Swaps in a minibinder against glycine cleavage system H protein

The target was glycine cleavage system H protein from Crossiella.

Target sequence: MAVKDLYQELADVPDKFDYTADHAWIEFGEDTVKLGLTAPASRCLGTVRYLSLPPRGARLEAGERCGLIASIRLCSDLFAPVSGEVVEVNTEVLDDPSLLLCSNDSDVSWLVKVRLTAWPEHVLTPEEYRECVGSAFPSHAKD

Starting binder: GPSLKRKGNKFIATFTDKDGWVKAFVHDFNDSPEELQEFVQDFAAALLEAKGLEPKKKFTKEEAKEILREALKEDPELLEALLEELEAQ

Predicted complex (target, then binder):
């Protein structure tokens, strides 16, 4: 692996998050978790045309559909990374979905904050997610 | 309530639907005419649905303008800029 590819891979998948196979990042806090889209997923989407998020108070079940996101390139369900109750929705992202391009800045690009009702079971480490992305989204920087 | 905002070259419409889900629709001025029409159709339909009114699959330009004007009274200049772009289609 070339040094350039390793550096780009680390920038795309920061060590500070945990991940899911559905391309969400999870940032654990004291009382809640923040959830957002990974940089590889945001890059694949490109310019967002539509975003639908669950309301405050909604109950999420891990692995179930909890929203929708669409661009000119594709339309995808959002799947809940965790089980819990939505305690906050990022209205800044709803007012400007281009903020999802700042996908690794969890203070900017988070979608919802959730109070957990169960420990998440299918969480990937950053290394596990990099392996998942490497097989699903080959690096286009070499091309 | 429903809102329409401009950010750079984009119109961004936000709603809360009848079940409380928060939605954002985005139109970029550089998008195709078909995408502007789609944005206006989806926006108008969502505005009616938020009021508990009948869904409609397609609106004429005049119907859509009337729905938008009734719902979005707080920034008439921004709304009229969007409607002028729709008419240029």
């Amino acid at each position: 692996m070339a040094v350039k590819d390793l550096y780009q891979e680390l920038a795309d998948v920061p060590d500070k998050f945990d991940y899911t196979a559905d391309h969400a990042w999870i940032e654990f806090g004291e009382d809640t978790v923040k959830l957002g889209l990974t940089a590889p997923a945001s890059r694949c989407l490109g310019t967002v045309r539509y975003l639908s998020l669950p309301p405050r108070g909604a109950r999420l079940e891990a692995g179930e559909r909890c929203g929708l996101i669409a661009s000119i390139r594709l339309c995808s369900d959002l799947f809940a990374p965790v089980s819990g109750e939505v305690v906050e929705v990022n209205t800044e992202v709803l007012d400007d979905p281009s903020l999802l391009l700042c996908s690794n800045d969890s203070d900017v690009s988070w979608l919802v904050k959730v109070r957990l009702t169960a420990w998440p079971e299918h969480v990937l480490t950053p290394e596990e997610y990099r392996e998942c992305v490497g097989s699903a989204f080959p690096s286009h920087a070499k091309d | 309530g429903p809102s329409l905002k401009r950010k750079g070259n984009k119109f961004i419409a936000t709603f809360t639907d009848k079940d409380g889900w928060v939605k954002a629709f985005v139109h970029d001025f550089n998008d195709s005419p078909e995408e502007l029409q789609e944005f206006v159709q989806d926006f108008a339909a969502a505005l009616l649905e938020a009021k508990g009114l009948e869904p409609k699959k397609k609106f004429t330009k005049e119907e859509a303008k009337e729905i938008l004007r009734e719902a979005l009274k707080e920034d008439p200049e921004l709304l009229e800029a969007l409607l002028e772009e729709l008419e240029a289609q």

All structures and binding effects here were predicted by computer, and none is an experimental finding.

The first candidate was I12K/V26Y/E38Q. Binder Ile12 lay against target Asp95 and Pro97, Val26 touched Arg49 and Pro97 and shared a backbone hydrogen bond with Arg49, and Glu38 had no steady partner. The predicted binding outlook was negative, so the starting design remained the running best. No reliable pose emerged. Added charge or bulk may have spoiled the nonpolar fit around target Pro97.

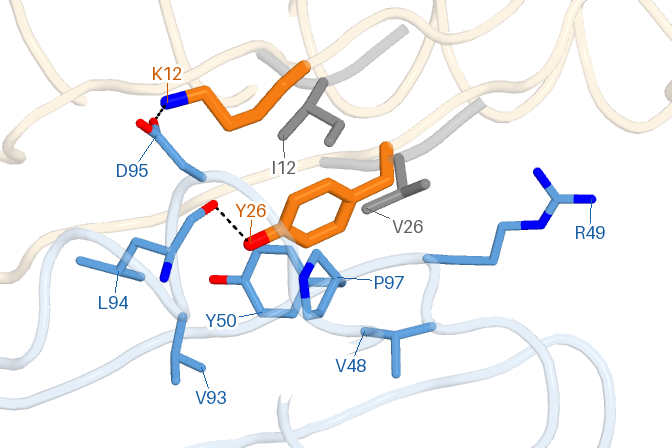
V26Y and I12K near target Arg49, Asp95 and Pro97, with old side chains gray, new ones orange and target residues blue. The close-ups each come from a single predicted structure, whose polar contacts are dashed; the discussion ignores those that don't recur across predictions.

F25A shortened a residue on the binder's third strand that rested on target Tyr50. Binding-wise, the variant was predicted to be greatly improved, and it became the running best. Ala25 only grazed target Arg49 and Tyr50, but binder Lys23 gained a hydrogen bond to Tyr50, Thr14 reached Leu94, and Val22 replaced Trp21 against Pro55. In this background, removing the ring may have let the strand settle differently.

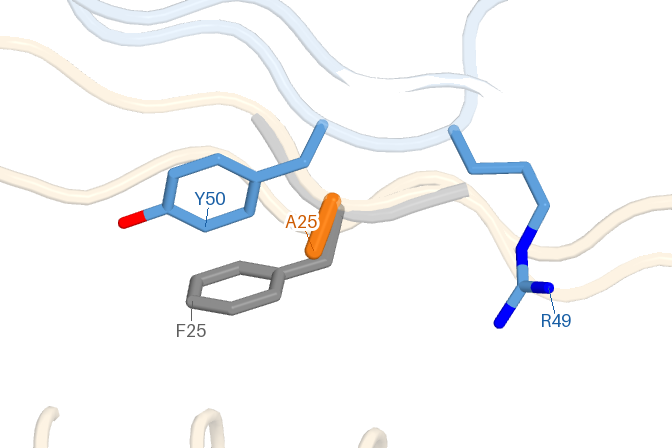
F25A beside target Arg49 and Tyr50.

In K5S/K23Y, binder Lys5 had formed a salt bridge with target Asp95, while Lys23 had touched Ser52 and hydrogen-bonded to Tyr50. The binder bearing these swaps was predicted to stick less well than the running best. Ser5 had no steady contact, and Tyr23 kept both neighbors but lost the hydrogen bond. Either missing polar interaction could have mattered.

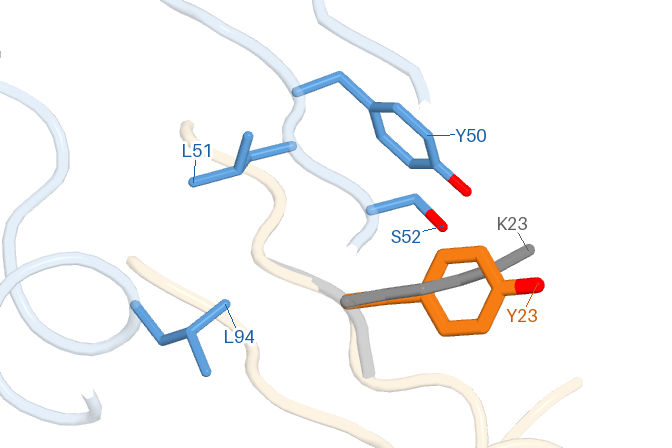
K23Y with target Tyr50, Leu51 and Ser52.

K5Y/T14L/W21S changed binder Lys5, the partner of target Asp95, along with Thr14, which touched Leu94, and Trp21, which covered Ser52, Cys66 and Gly67. The computed consequence was much weaker binding. The complex could not be placed with confidence. Losing a charge pair and a broad aromatic surface together was a plausible cause.

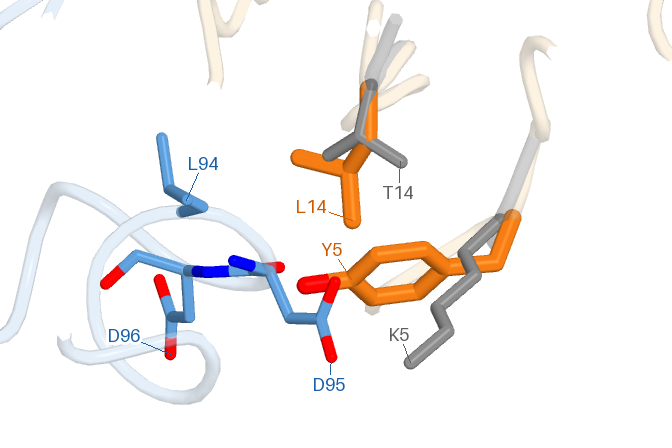
K5Y and T14L, laid onto the earlier design's pose, near target Leu94, Asp95 and Asp96.

K5R/I12D/K23E altered binder Lys5 and Ile12, both next to target Asp95, and Lys23, next to Tyr50 and Ser52. The predicted outlook for binding was strongly negative. No dependable pose was found. Arginine preserved the charge at position 5, but Asp12 would have brought an acid up to target Asp95, where repulsion seemed likely, and Glu23 reversed a charge.

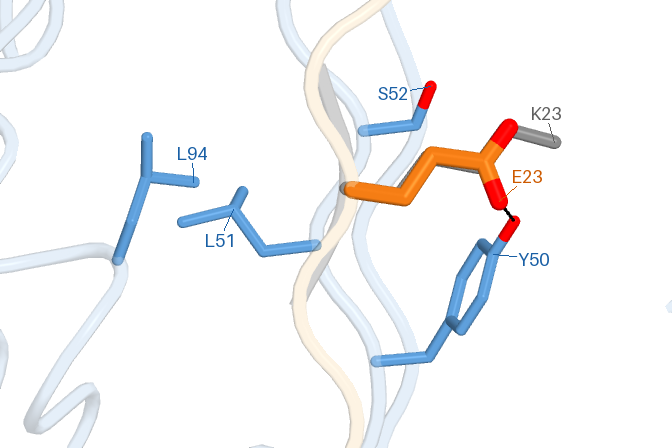
K23E with target Tyr50, Leu51 and Ser52.

For K23F/A25W/E35D, binder Lys23 had its hydrogen bond to target Tyr50, Ala25 sat lightly by Arg49 and Tyr50, and Glu35, on the first helix, brushed Ile72. In the prediction, binding was badly impaired. Both new rings met target Tyr50 and Asp35 formed a salt bridge with Arg49, but the hydrogen bond vanished, as did binder Thr14's contact with Leu94. The new contacts apparently did not make up for those lost.

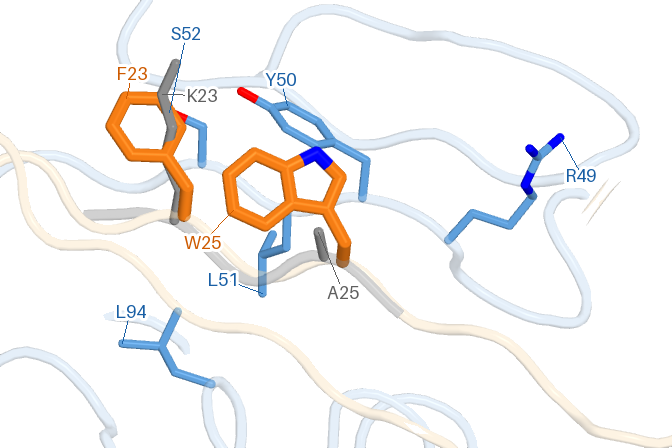
K23F and A25W near target Arg49, Tyr50 and Ser52.

T14Y/K23Q/V26M replaced binder Thr14 at target Leu94, Lys23 at Tyr50 and Ser52, and Val26 at Arg49 and Pro97. This candidate was expected to hold the target far less well than the running best. Its placement was uncertain. Threonine and valine are compact, branched residues that favor strands, and longer replacements may have fitted poorly.

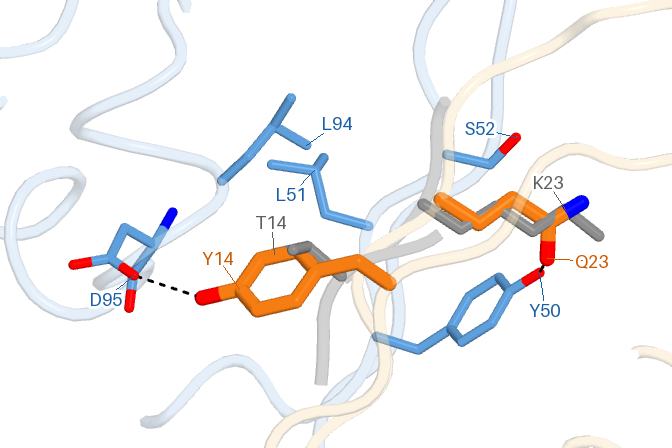
K23Q and T14Y near target Tyr50, Ser52 and Leu94.

K5A/A24L/E35I involved binder Lys5, paired with target Asp95, and Glu35, slightly in contact with Ile72. It also changed Ala24, which touched target Leu94 and made a backbone hydrogen bond to Leu51. The modelled result was sharply weakened binding, with no trustworthy pose. Leucine may have held the paired backbones apart, though the salt bridge was removed too.

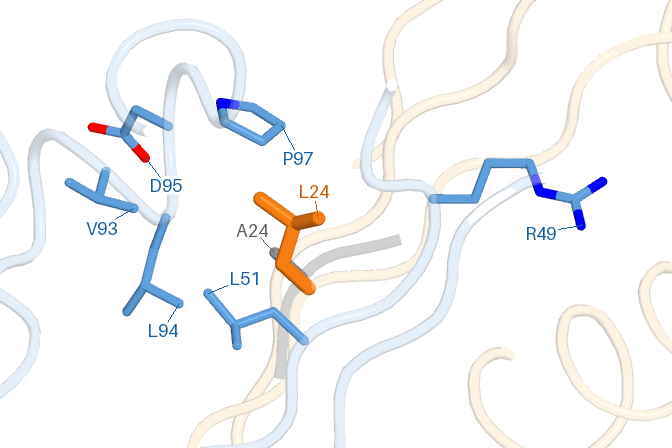
A24L among target Leu51, Leu94 and Pro97.

In K10R/L48V, binder Lys10 had skimmed target Thr47, and Leu48, in the first helix, had no steady target contact. The predicted binding outlook was positive, and this became the running best. Arg10 lightly touched target Thr47 and Ser98, Val48 stayed out of contact, and binder Lys23 lost its packing against Tyr50. These small shifts did not explain the gain.

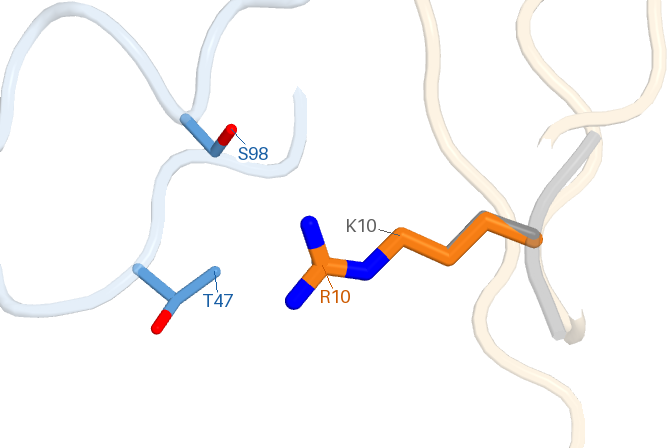
K10R near target Thr47 and Ser98.

A25F/F29K changed binder Ala25, now resting against target Tyr50, and Phe29, a loop residue without a steady partner. Predicted binding was heavily impaired. Phe25 met target Tyr50, Lys29 made no lasting contact, and binder Glu35 gained a salt bridge to Arg49. However, binder Lys7 lost its bridge to Asp96 and Lys23 its hydrogen bond to Tyr50. The ring may have shifted the fit in this background, but neither swap was tested alone.

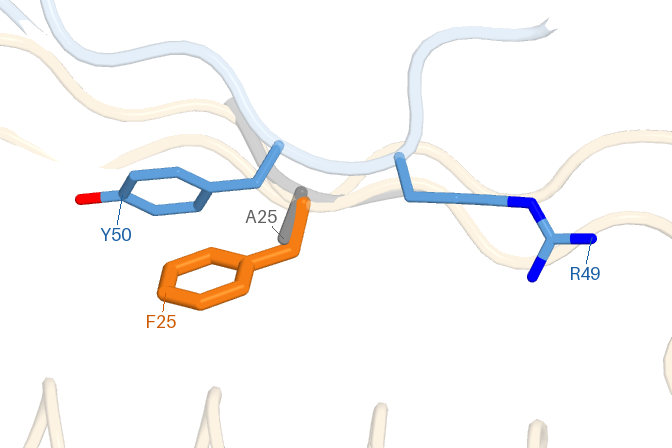
A25F beside target Arg49 and Tyr50.

K5Y/R10L/A25Y swapped binder Lys5 at target Asp95, Arg10 near Thr47 and Ser98, and Ala25 at Tyr50. The variant was predicted to stick much more poorly than the running best. No convincing pose resulted. Removing two positive charges near the target's acidic Asp95 and Asp96 may have contributed.

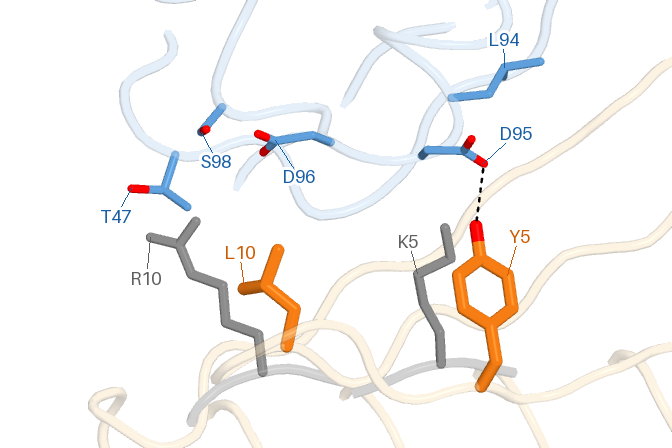
R10L and K5Y near target Thr47, Asp95, Asp96 and Ser98.

Before F15L/V22P, binder Phe15 had only brushed target Tyr50, while Val22 touched Pro55 and Leu94 and made a backbone hydrogen bond to Leu53. The predicted consequence was a large loss of binding. Leu15 had no steady contact. Pro22 kept the backbone bond and both neighbors, but binder Lys23 lost its hydrogen bond to Tyr50. Proline has no amide hydrogen and restricts the backbone, so it may have strained the strand.

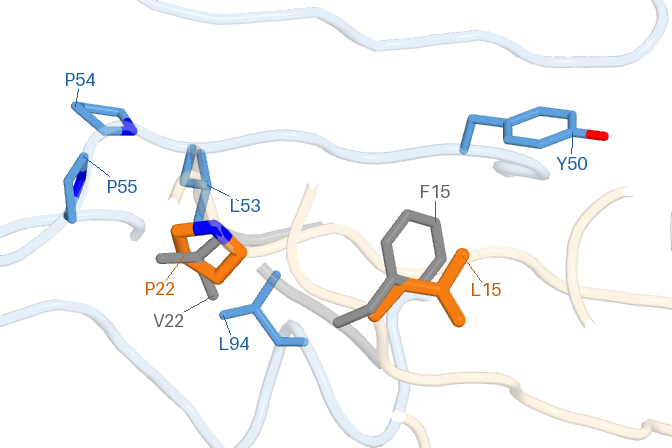
V22P and F15L near target Tyr50, Leu53, Pro55 and Leu94.

F15L/V22A/A25F changed the same binder Phe15 and Val22, plus Ala25 against target Tyr50. The computed binding outlook was favorable, and all three swaps entered the running best. Leu15 again lacked a steady contact. Ala22 kept its bond to target Leu53 and contact with Leu94, while binder Trp21 took over Pro55. Phe25 and Lys23 both lay against Tyr50, although Lys23 lost its hydrogen bond, so that bond was apparently dispensable. Trimming position 22 or 15 may have helped accommodate the ring at 25.

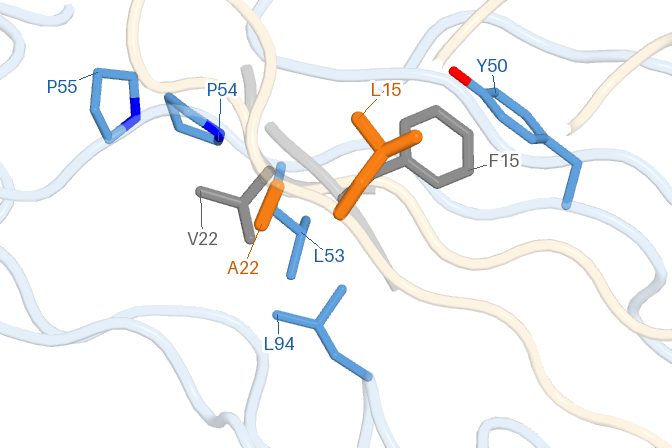
V22A and F15L near target Tyr50, Leu53, Pro55 and Leu94.

A22M/A24F enlarged two binder alanines that flanked target Leu94 and made backbone bonds to Leu53 and Leu51, respectively. Binding was predicted to be severely impaired. The model settled on no reliable pose. Probably at least one side chain was too large for the space between the paired strands and target Leu94.

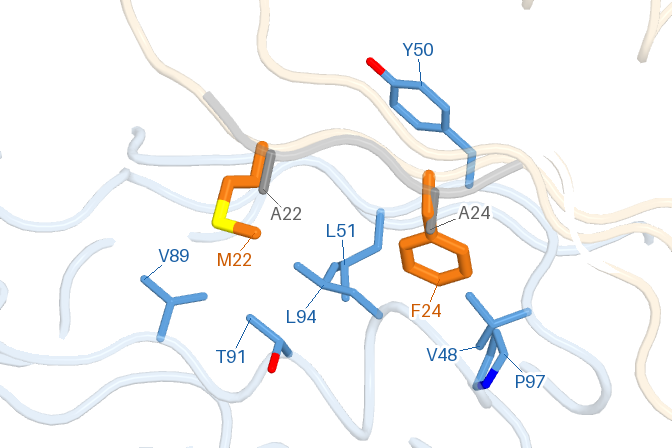
A24F and A22M near target Leu51, Val89, Leu94 and Pro97.

In W21E/A22Q, binder Trp21 had spread over target Leu53, Pro54, Pro55 and Cys66, and Ala22 had touched Leu94. This binder was expected to stick less well than the running best. Gln22 retained that contact and the backbone bond to target Leu53, while Glu21 traded the whole patch for a hydrogen bond to Ser52. That bond was probably a poor substitute for burying nonpolar surface.

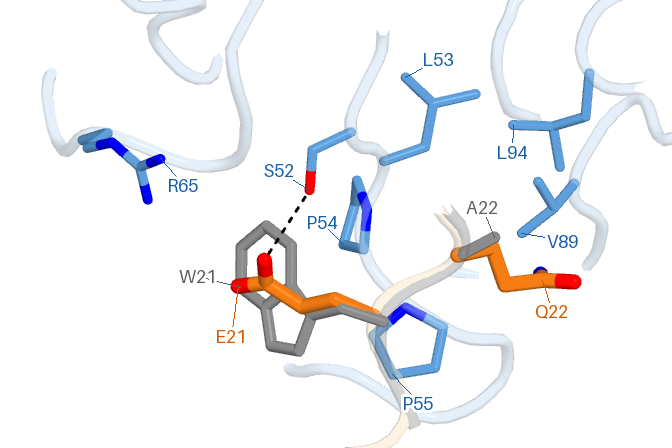
W21E and A22Q near target Ser52, Leu53, Pro54, Pro55 and Leu94.

F29K/E74D changed two binder loop residues, neither in steady contact with the target. The predicted consequence was strengthened binding, and the pair was carried into the running best. Neither new residue engaged the target, so contacts offered no explanation. An effect on the binder's own fold or overall charge was possible.

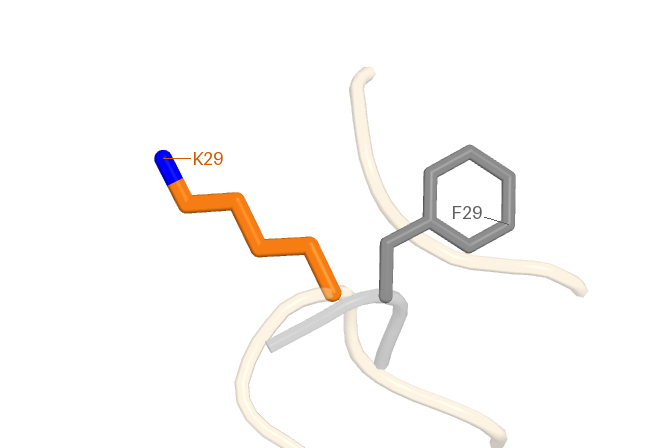
F29K, with no target residue close enough to be drawn.

F25L/H27E replaced binder Phe25, which leaned on target Tyr50, and His27, which had no steady partner. The modelled binding outlook was very unfavorable. Leu25 still touched target Tyr50, Glu27 grazed Arg49, and binder Lys7 regained its salt bridge to Asp96. The contacts did not account for the drop, though the aromatic pairing may have mattered in this background.

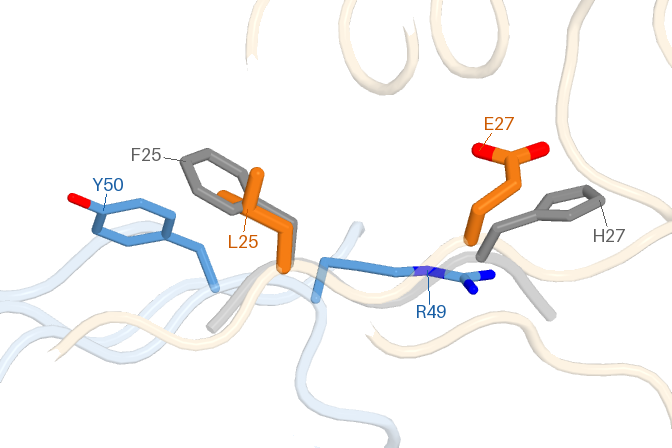
F25L and H27E beside target Arg49 and Tyr50.

G20V/K23R/A24Y changed binder Gly20, just within reach of target Pro55, Lys23 against Tyr50, and Ala24, bonded to Leu51 and touching Leu94. Predicted binding was greatly impaired. No pose could be assigned with confidence. Crowding at position 24 would fit the earlier leucine and phenylalanine results, although each of those swaps also had companions.

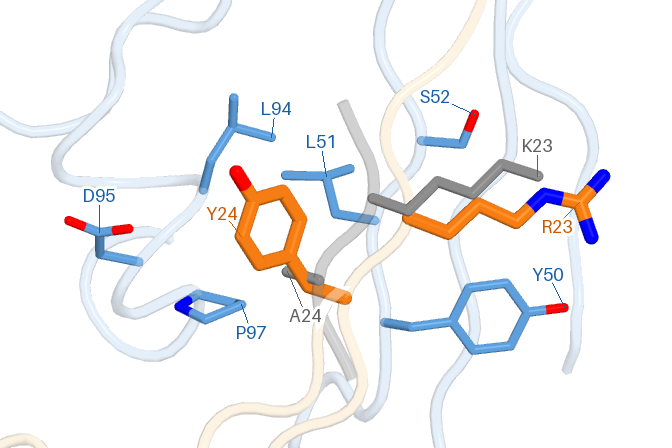
A24Y and K23R near target Tyr50, Leu51, Ser52 and Leu94.

The overall best was the F29K/E74D candidate, which differed from the start by K10R/F15L/V22A/F29K/L48V/E74D, with position 25 back at phenylalanine. It had a confidently modelled interface and was predicted to bind far better than the starting design.

Final binder: GPSLKRKGNRFIATLTDKDGWAKAFVHDKNDSPEELQEFVQDFAAALVEAKGLEPKKKFTKEEAKEILREALKDDPELLEALLEELEAQ

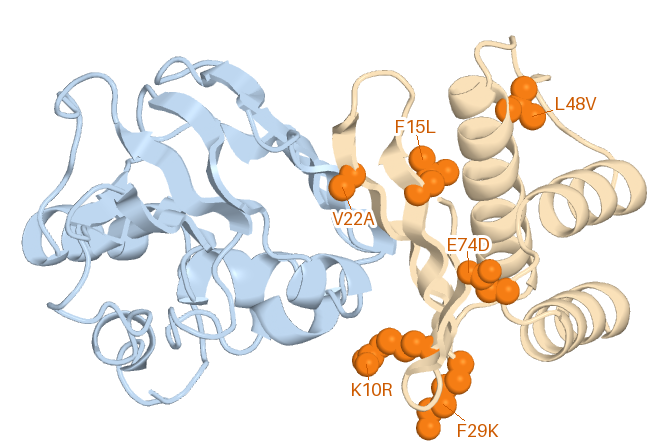
The whole final complex, with the target pale blue, the binder pale orange and side chains that differ from the start as orange spheres.

For this target, the predictions favored a binder strand paired along the target's own, with backbone hydrogen bonds from binder positions 22, 24 and 26 to target Leu53, Leu51 and Arg49. They favored compact nonpolar side chains there: alanine or valine at 22 and alanine at 24 against target Leu94, and valine at 26 against Pro97, which binder Ile12 also covered. Binder Trp21 supplied a broad surface for target Leu53, Pro54, Pro55 and Cys66. Lys23 and Phe25 met target Tyr50, though alanine or phenylalanine could be preferable at 25 depending on the background. At the edges, binder Lys5 paired with target Asp95, and binder Glu38 with target Arg49.

The predictions disfavored bulk at binder positions 22, 24 and 26, proline at 22, charge at 12, and replacing Lys5, Trp21 or Lys23. Most of that evidence came from combined swaps, so it supported the overall pattern more firmly than any single assignment.